# Reshaping a nanobody against a Bacillus cereus Cpl-7 domain protein

The target is the Cpl-7 lysozyme C-terminal domain-containing protein from Bacillus cereus.

Target sequence: MSNMDKVAAGILNAFNIQSGNSTSTPNKTNEQIADEVINGKWGNGEDRKNRLRAAGYDPAVIQALVNKKLS

Starting nanobody, numbered sequentially along its chain: QVQLVESGGGLVQPGGSLRLSCAASRSLSSITLAGWYRQAPGKERESVASHGPYGNTYYADSVKGRFTISRDNAKNTVYLQMNSLKPEDTAVYYCTTESLTSGRTSWGQGTQVTVSS

All structures and effects on binding described here are computed predictions, not laboratory measurements.

## CDR3 and CDR2

What happens if the binder's CDR3 takes Leu100His? The modelled interface deteriorates sharply. Leu100 rests against target Ile38 and Leu70, and its backbone hydrogen-bonds to target Gln63. The mutant cannot be placed on the target with confidence, which suggests that a polar ring suits this hydrophobic patch poorly.

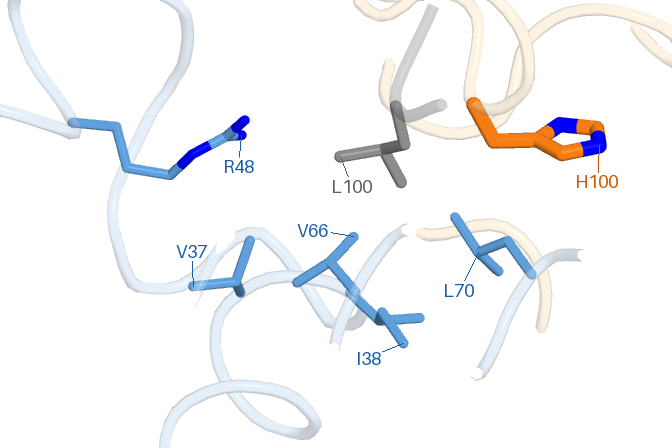
Leu100His near target Ile38, Val66 and Leu70, with the old side chain gray, the new one orange and target residues blue. These views use one predicted model apiece and draw its polar contacts as dashes; the text follows the consensus of the predictions, so the two can differ.

How does Gly52His + Tyr58Asn + Thr96Asn + Glu98Leu fare? Computed binding goes far down, and no reliable pose emerges. In the baseline, Gly52 grazes target Ile38 and Asn39, Tyr58 covers target Asn39 through Lys41, Thr96 meets target Asn44, and Glu98 forms a salt bridge with target Arg48. Leucine cannot supply that charge, but any of the substitutions could contribute.

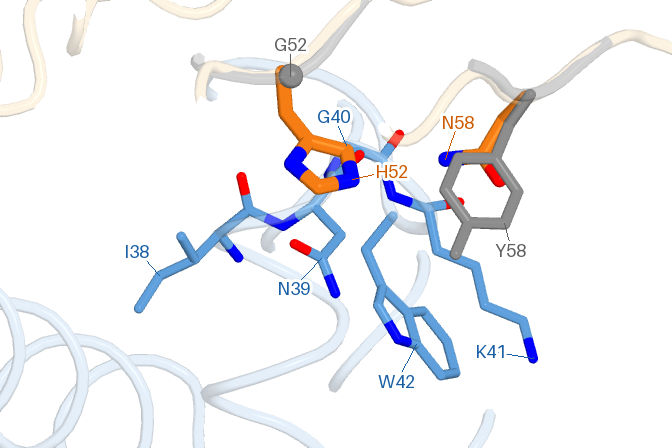
Tyr58Asn and Gly52His, laid onto the baseline pose beside target Ile38 through Trp42.

Is Leu100Trp expected to help or hurt? It is expected to hurt, though less than histidine. The binder again lacks a dependable placement. Since tryptophan is largely hydrophobic, the patch at target Ile38 and Leu70 probably selects for size and shape as well.

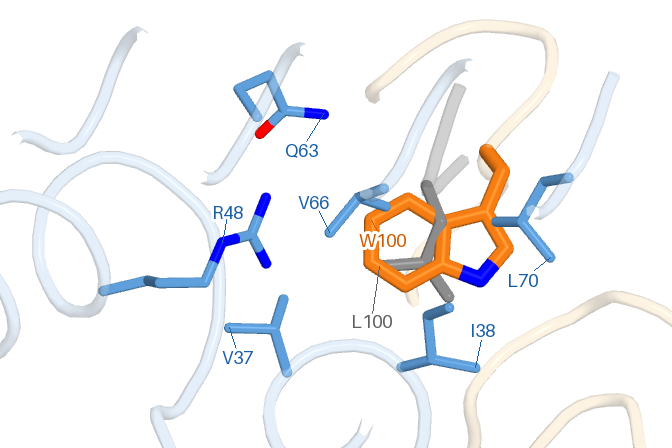
Leu100Trp among target Ile38, Gln63, Val66 and Leu70.

What about Tyr58His, in CDR2? The modelled interface improves, and this mutant becomes the baseline. The smaller ring keeps contact with target Gly40 and Lys41 while releasing Asn39. Elsewhere, binder Leu33 trades its contact with target Gly40 for a backbone hydrogen bond to Asn44, and binder Tyr54 reaches target Leu70. The benefit may lie in how the whole binder settles.

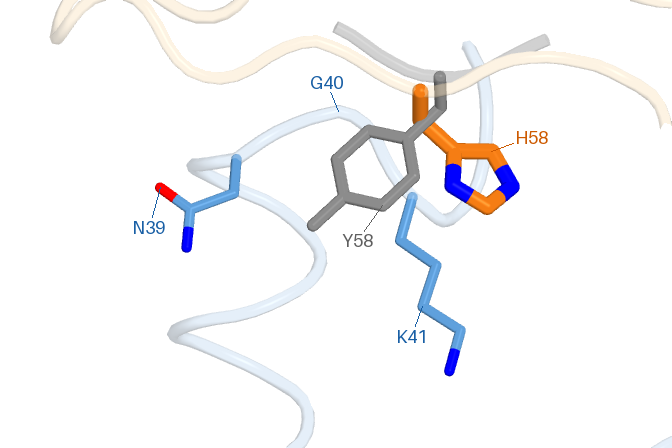
Tyr58His beside target Asn39, Gly40 and Lys41.

Where does Pro53Ser + Thr96Arg + Glu98Tyr + Leu100Tyr lead? This mutant is predicted to bind far more weakly, and its position is uncertain. It replaces the proline touching target Ile38, the threonine at target Asn44, the acid paired with target Arg48 and the leucine on the hydrophobic patch. Crowding and lost charge pairing are both plausible causes.

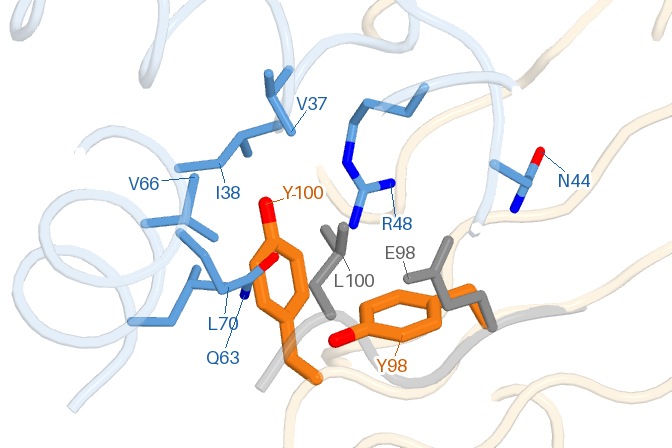
Leu100Tyr and Glu98Tyr, laid onto the baseline pose near target Ile38, Asn44, Arg48 and Leu70.

What does Gly103Glu + Thr105Ser do, farther along CDR3? Computed binding goes up, and both substitutions are kept. Neither old residue has a steady partner. Now Glu103 forms a salt bridge with target Lys49 and leans on Gln63, while Ser105 just brushes target Gly45. The new charge pair is the likelier explanation, although neither substitution is tested alone.

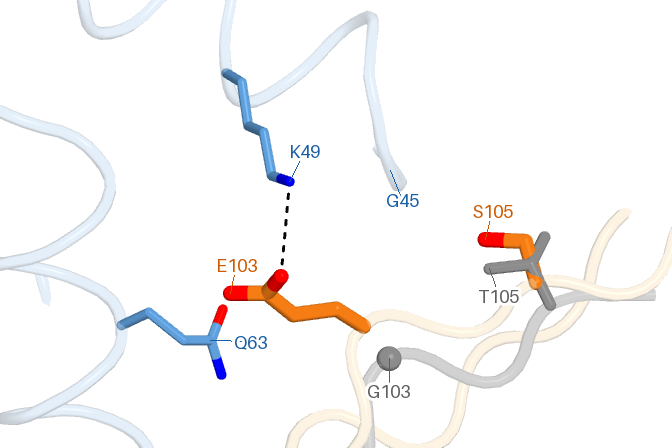
Gly103Glu and Thr105Ser with target Gly45, Lys49 and Gln63.

How does CDR2 respond to Asn56Gly + His58Tyr? The modelled interface deteriorates greatly. Without a side chain, position 56 nearly loses target Asn39, and Tyr58 holds target Lys41 but not Gly40. Binder Leu33 also loses its hydrogen bond to target Asn44, and binder Tyr37 and Thr96 lose packing against target Asp47 and Asn44, respectively. The disturbance appears to spread beyond the loop.

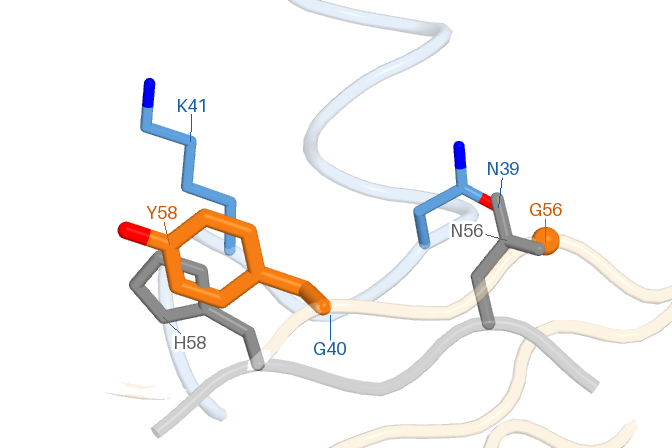
His58Tyr and Asn56Gly beside target Asn39, Gly40 and Lys41.

## Around target Asn44 and its neighbours

Does Glu98Asp, in CDR3, change anything? It is expected to hurt badly. Aspartate retains the salt bridge to target Arg48 and the hydrogen bond to the Gly45 backbone, but only touches target Asn44, where glutamate makes a hydrogen bond. The charge is the same, so the reach of one extra methylene seems to matter.

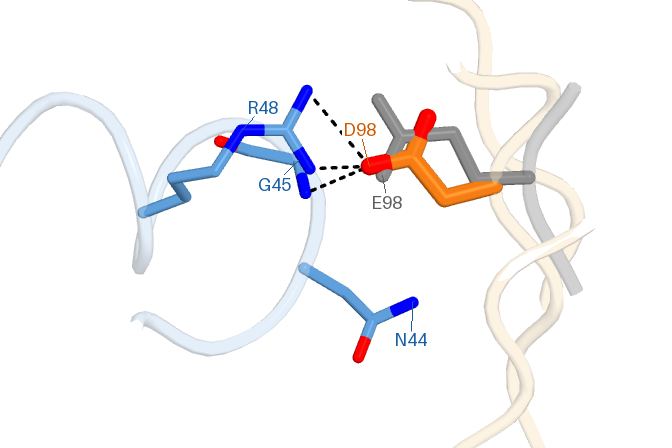
Glu98Asp with target Asn44, Gly45 and Arg48.

What follows from Leu33Ala, in CDR1? Computed binding drops steeply, leaving no trustworthy pose. Leu33 both lies against target Asn44 and hydrogen-bonds to it through its own backbone. Alanine has the same backbone groups, so the larger side chain presumably fills space that helps seat the binder.

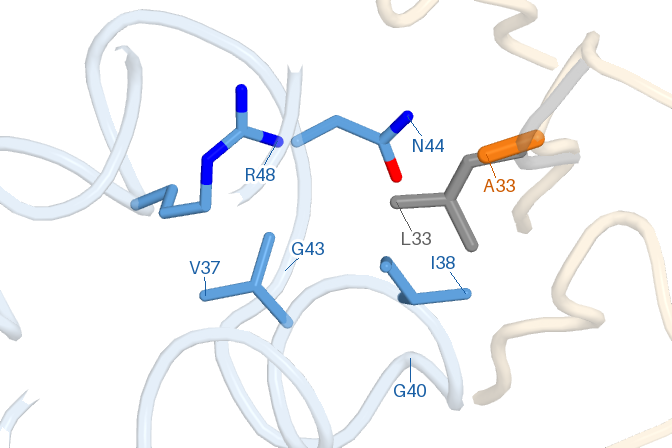
Leu33Ala, laid onto the baseline pose near target Gly40, Gly43 and Asn44.

Which way does His58Tyr + Glu103Gln move the prediction? Toward much weaker binding. Tyrosine still covers target Gly40 and Lys41, and glutamine still meets target Gln63, but a neutral amide cannot keep the salt bridge to Lys49. Binder Glu98 also loses its hydrogen bond to target Asn44, and binder Thr101 leaves target Asn67. Tyrosine has already fared worse at 58, so the missing charge may be only part of the cause.

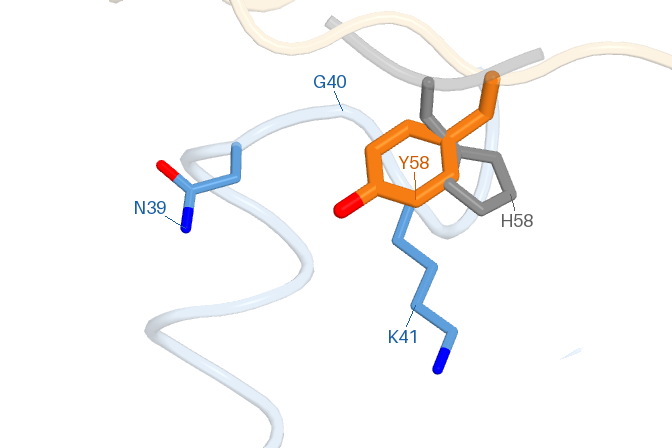
His58Tyr next to target Asn39, Gly40 and Lys41.

And Tyr54Phe + Glu98Ala + Glu103Leu + Ser105Asn? The modelled interface deteriorates severely, with no convincing arrangement of the partners. Losing the acids that pair with target Arg48 and Lys49 is a reasonable explanation. Their effect cannot be separated from the changes at binder Tyr54, which touches target Ile38 and Leu70, or at the peripheral Ser105.

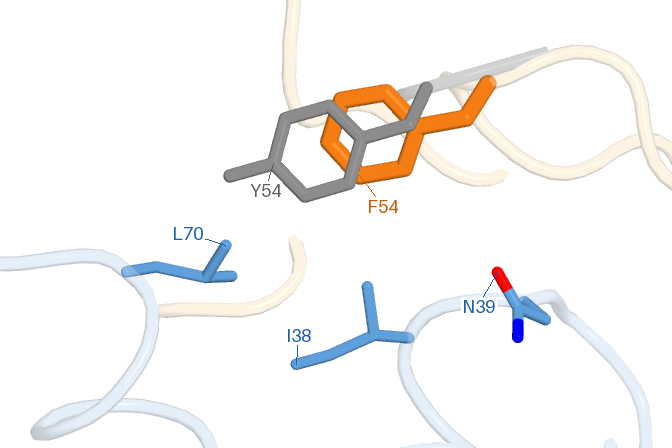
Tyr54Phe near target Ile38, Asn39 and Leu70.

What is the effect of Ala34Thr, in CDR1? Computed binding goes down a long way. Alanine only skims target Asn44, and threonine makes no lasting contact, while neighbouring binder Leu33 loses its backbone hydrogen bond to that asparagine. A branched side chain may displace this stretch of backbone.

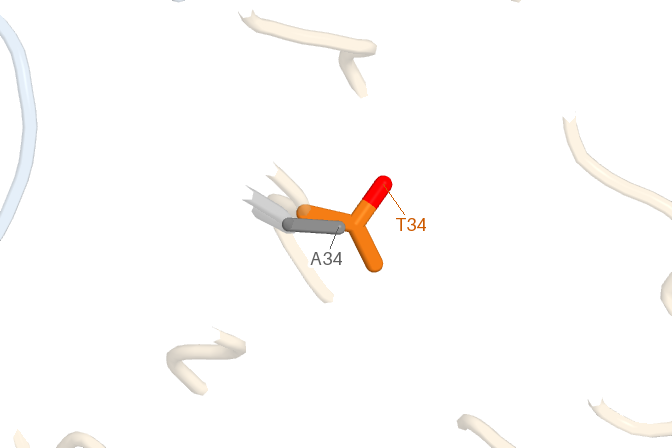
Ala34Thr, with no target residue close enough to draw.

## Around target Leu70, Ile38 and Asn39

How does Ile31Ser, also in CDR1, compare? It is predicted to bind more tightly and becomes the baseline. Isoleucine rests on target Leu70, whereas serine hardly reaches it, and binder Thr101 loses contact with target Asn67. The contacts do not explain this gain.

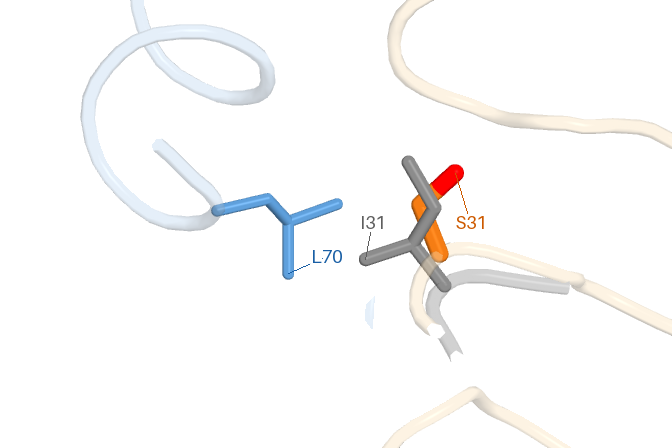
Ile31Ser beside target Leu70.

What comes of Thr101Val, in CDR3? Computed binding stays about level, so threonine remains. These similarly shaped side chains both lie against target Leu70, suggesting that the hydroxyl contributes little here.

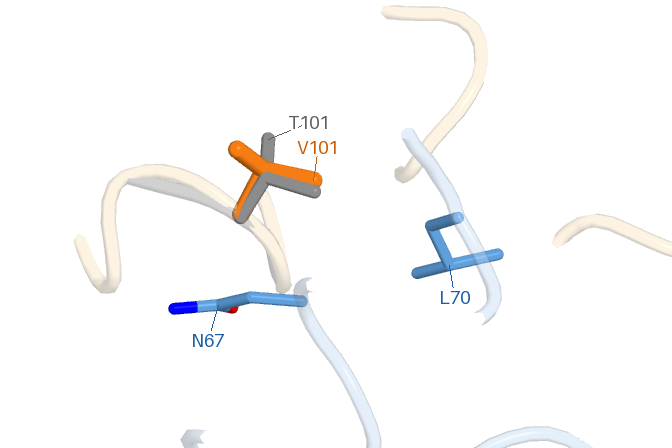
Thr101Val with target Asn67 and Leu70.

Does Asn56Gln, in CDR2, shift the balance? The modelled interface is about as good as before, and the baseline keeps asparagine. Either amide sits against target Asn39, so this site seems to tolerate extra length without rewarding it.

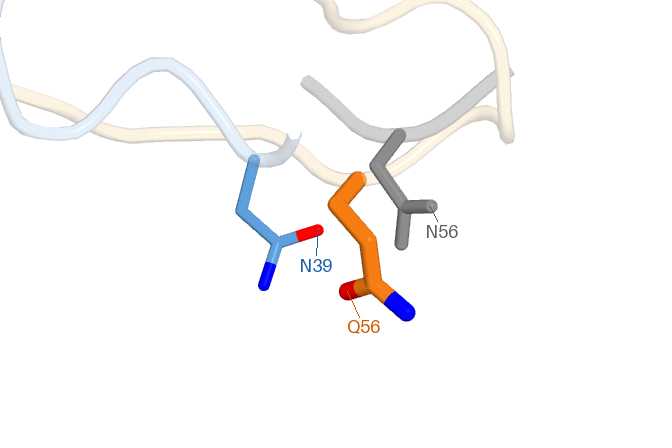
Asn56Gln beside target Asn39.

What should we expect from Tyr54Leu + Thr96Val + Ser99Asp + Ser102Thr? The modelled interface improves, and the whole set is carried forward. Leu54 keeps target Ile38 but gives up Leu70, which binder Pro53 now reaches. Val96 meets target Asn44 as threonine does, and binder positions 99 and 102 have no stable partners before or after. Repacking or a change in loop shape could be responsible, but no single substitution can claim the gain.

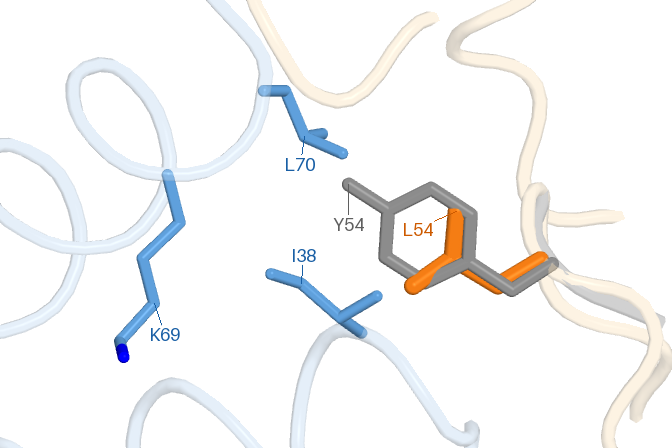
Tyr54Leu near target Ile38, Lys69 and Leu70.

## The target loop from Gly40 to Gly45

How does Leu33Lys + Asn56Tyr turn out? The pair is expected to hurt. Lys33 keeps the backbone bond to target Asn44 and adds hydrogen bonds to the backbones of target Val37, Lys41 and Gly43, but brings its positive charge close to Arg48. Tyr56 touches target Asn39 without the hydrogen bond that asparagine makes in this baseline. Repulsion and that loss may outweigh the new bonds.

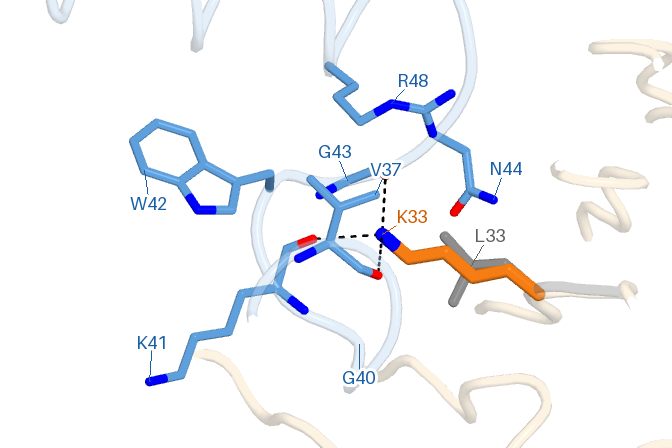
Leu33Lys near target Val37, Lys41, Gly43 and Arg48, with the old binder laid onto the new pose.

What of Leu33Tyr + Thr57Asn + His58Gln + Glu103Gln? This mutant is predicted to bind much more weakly. Tyr33 spreads over target Gly40, Gly43 and Asn44 but lacks the backbone hydrogen bond, and Gln103 forfeits the salt bridge to target Lys49. Gln58 preserves histidine's contacts, while position 57 loses a faint touch on target Asn39. Binder Ser105 gains a hydrogen bond to target Asn44, yet binder Pro53 leaves target Leu70 and binder Leu100 leaves target Ile38 and Val66, suggesting a poorer overall fit.

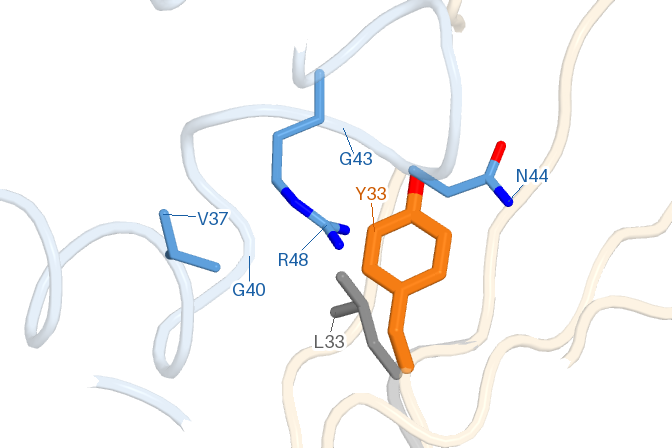
Leu33Tyr among target Gly40, Gly43, Asn44 and Arg48.

Where does Ser31Thr + Leu54Tyr + Val96Thr + Glu98Asp land? Computed binding goes down, and the baseline stands. Thr31 and Tyr54 reach target Leu70, but binder Pro53 loses it and binder Leu100 loses target Val66. Thr96 still meets target Asn44, while Asp98 again fails to hydrogen-bond to it. Aspartate is a likely contributor, given its earlier result alone.

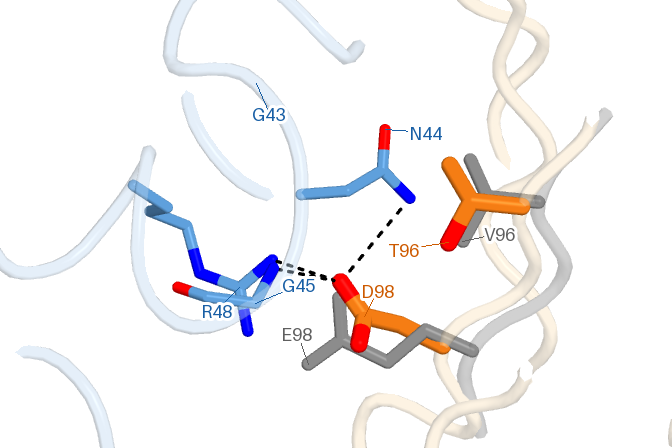
Glu98Asp and Val96Thr with target Gly43, Asn44, Gly45 and Arg48.

## The interface as a whole

The best design carries Ile31Ser + Tyr54Leu + Tyr58His + Thr96Val + Ser99Asp + Ser102Thr + Gly103Glu + Thr105Ser. It is predicted to bind far more tightly than the starting nanobody, through a confidently modelled interface.

Its sequence: QVQLVESGGGLVQPGGSLRLSCAASRSLSSSTLAGWYRQAPGKERESVASHGPLGNTHYADSVKGRFTISRDNAKNTVYLQMNSLKPEDTAVYYCVTEDLTTERSSWGQGTQVTVSS

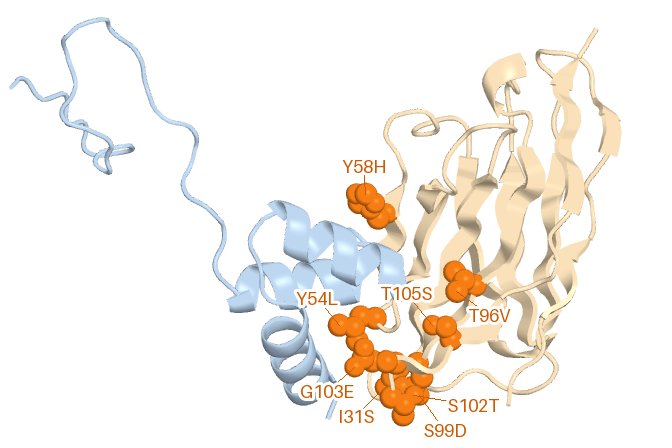
The final complex, with the target pale blue, the binder pale orange and side chains that differ from the start as orange spheres.

So what does this target want from a binder? On its hydrophobic patch of Ile38, Val66 and Leu70, the predictions favor leucine at binder position 100, accompanied by Pro53, Leu54 and either threonine or valine at 101. Serine is preferred to isoleucine at nearby position 31. Opposite target Arg48 and Lys49, they favor glutamates at 98 and 103, with the clearer evidence at 98, where length appears to count as well as charge.

Around target Asn44, the favored arrangement uses binder Leu33, framework Tyr37, Val96 and Glu98, with a small alanine at 34. Along target Asn39 through Lys41, it uses an amide at binder position 56, histidine at 58 and a hydrogen bond from binder Ser50 to the target backbone.

The predictions argue against aromatic rings at 100, alanine at 33, threonine at 34 and a shorter acid at 98. Less certainly, because the substitutions come in groups, they disfavor neutralizing either glutamate or placing lysine or tyrosine at 33. Added contacts seem to be worth little when they cost the binder its existing hydrogen bonds and charge pairs.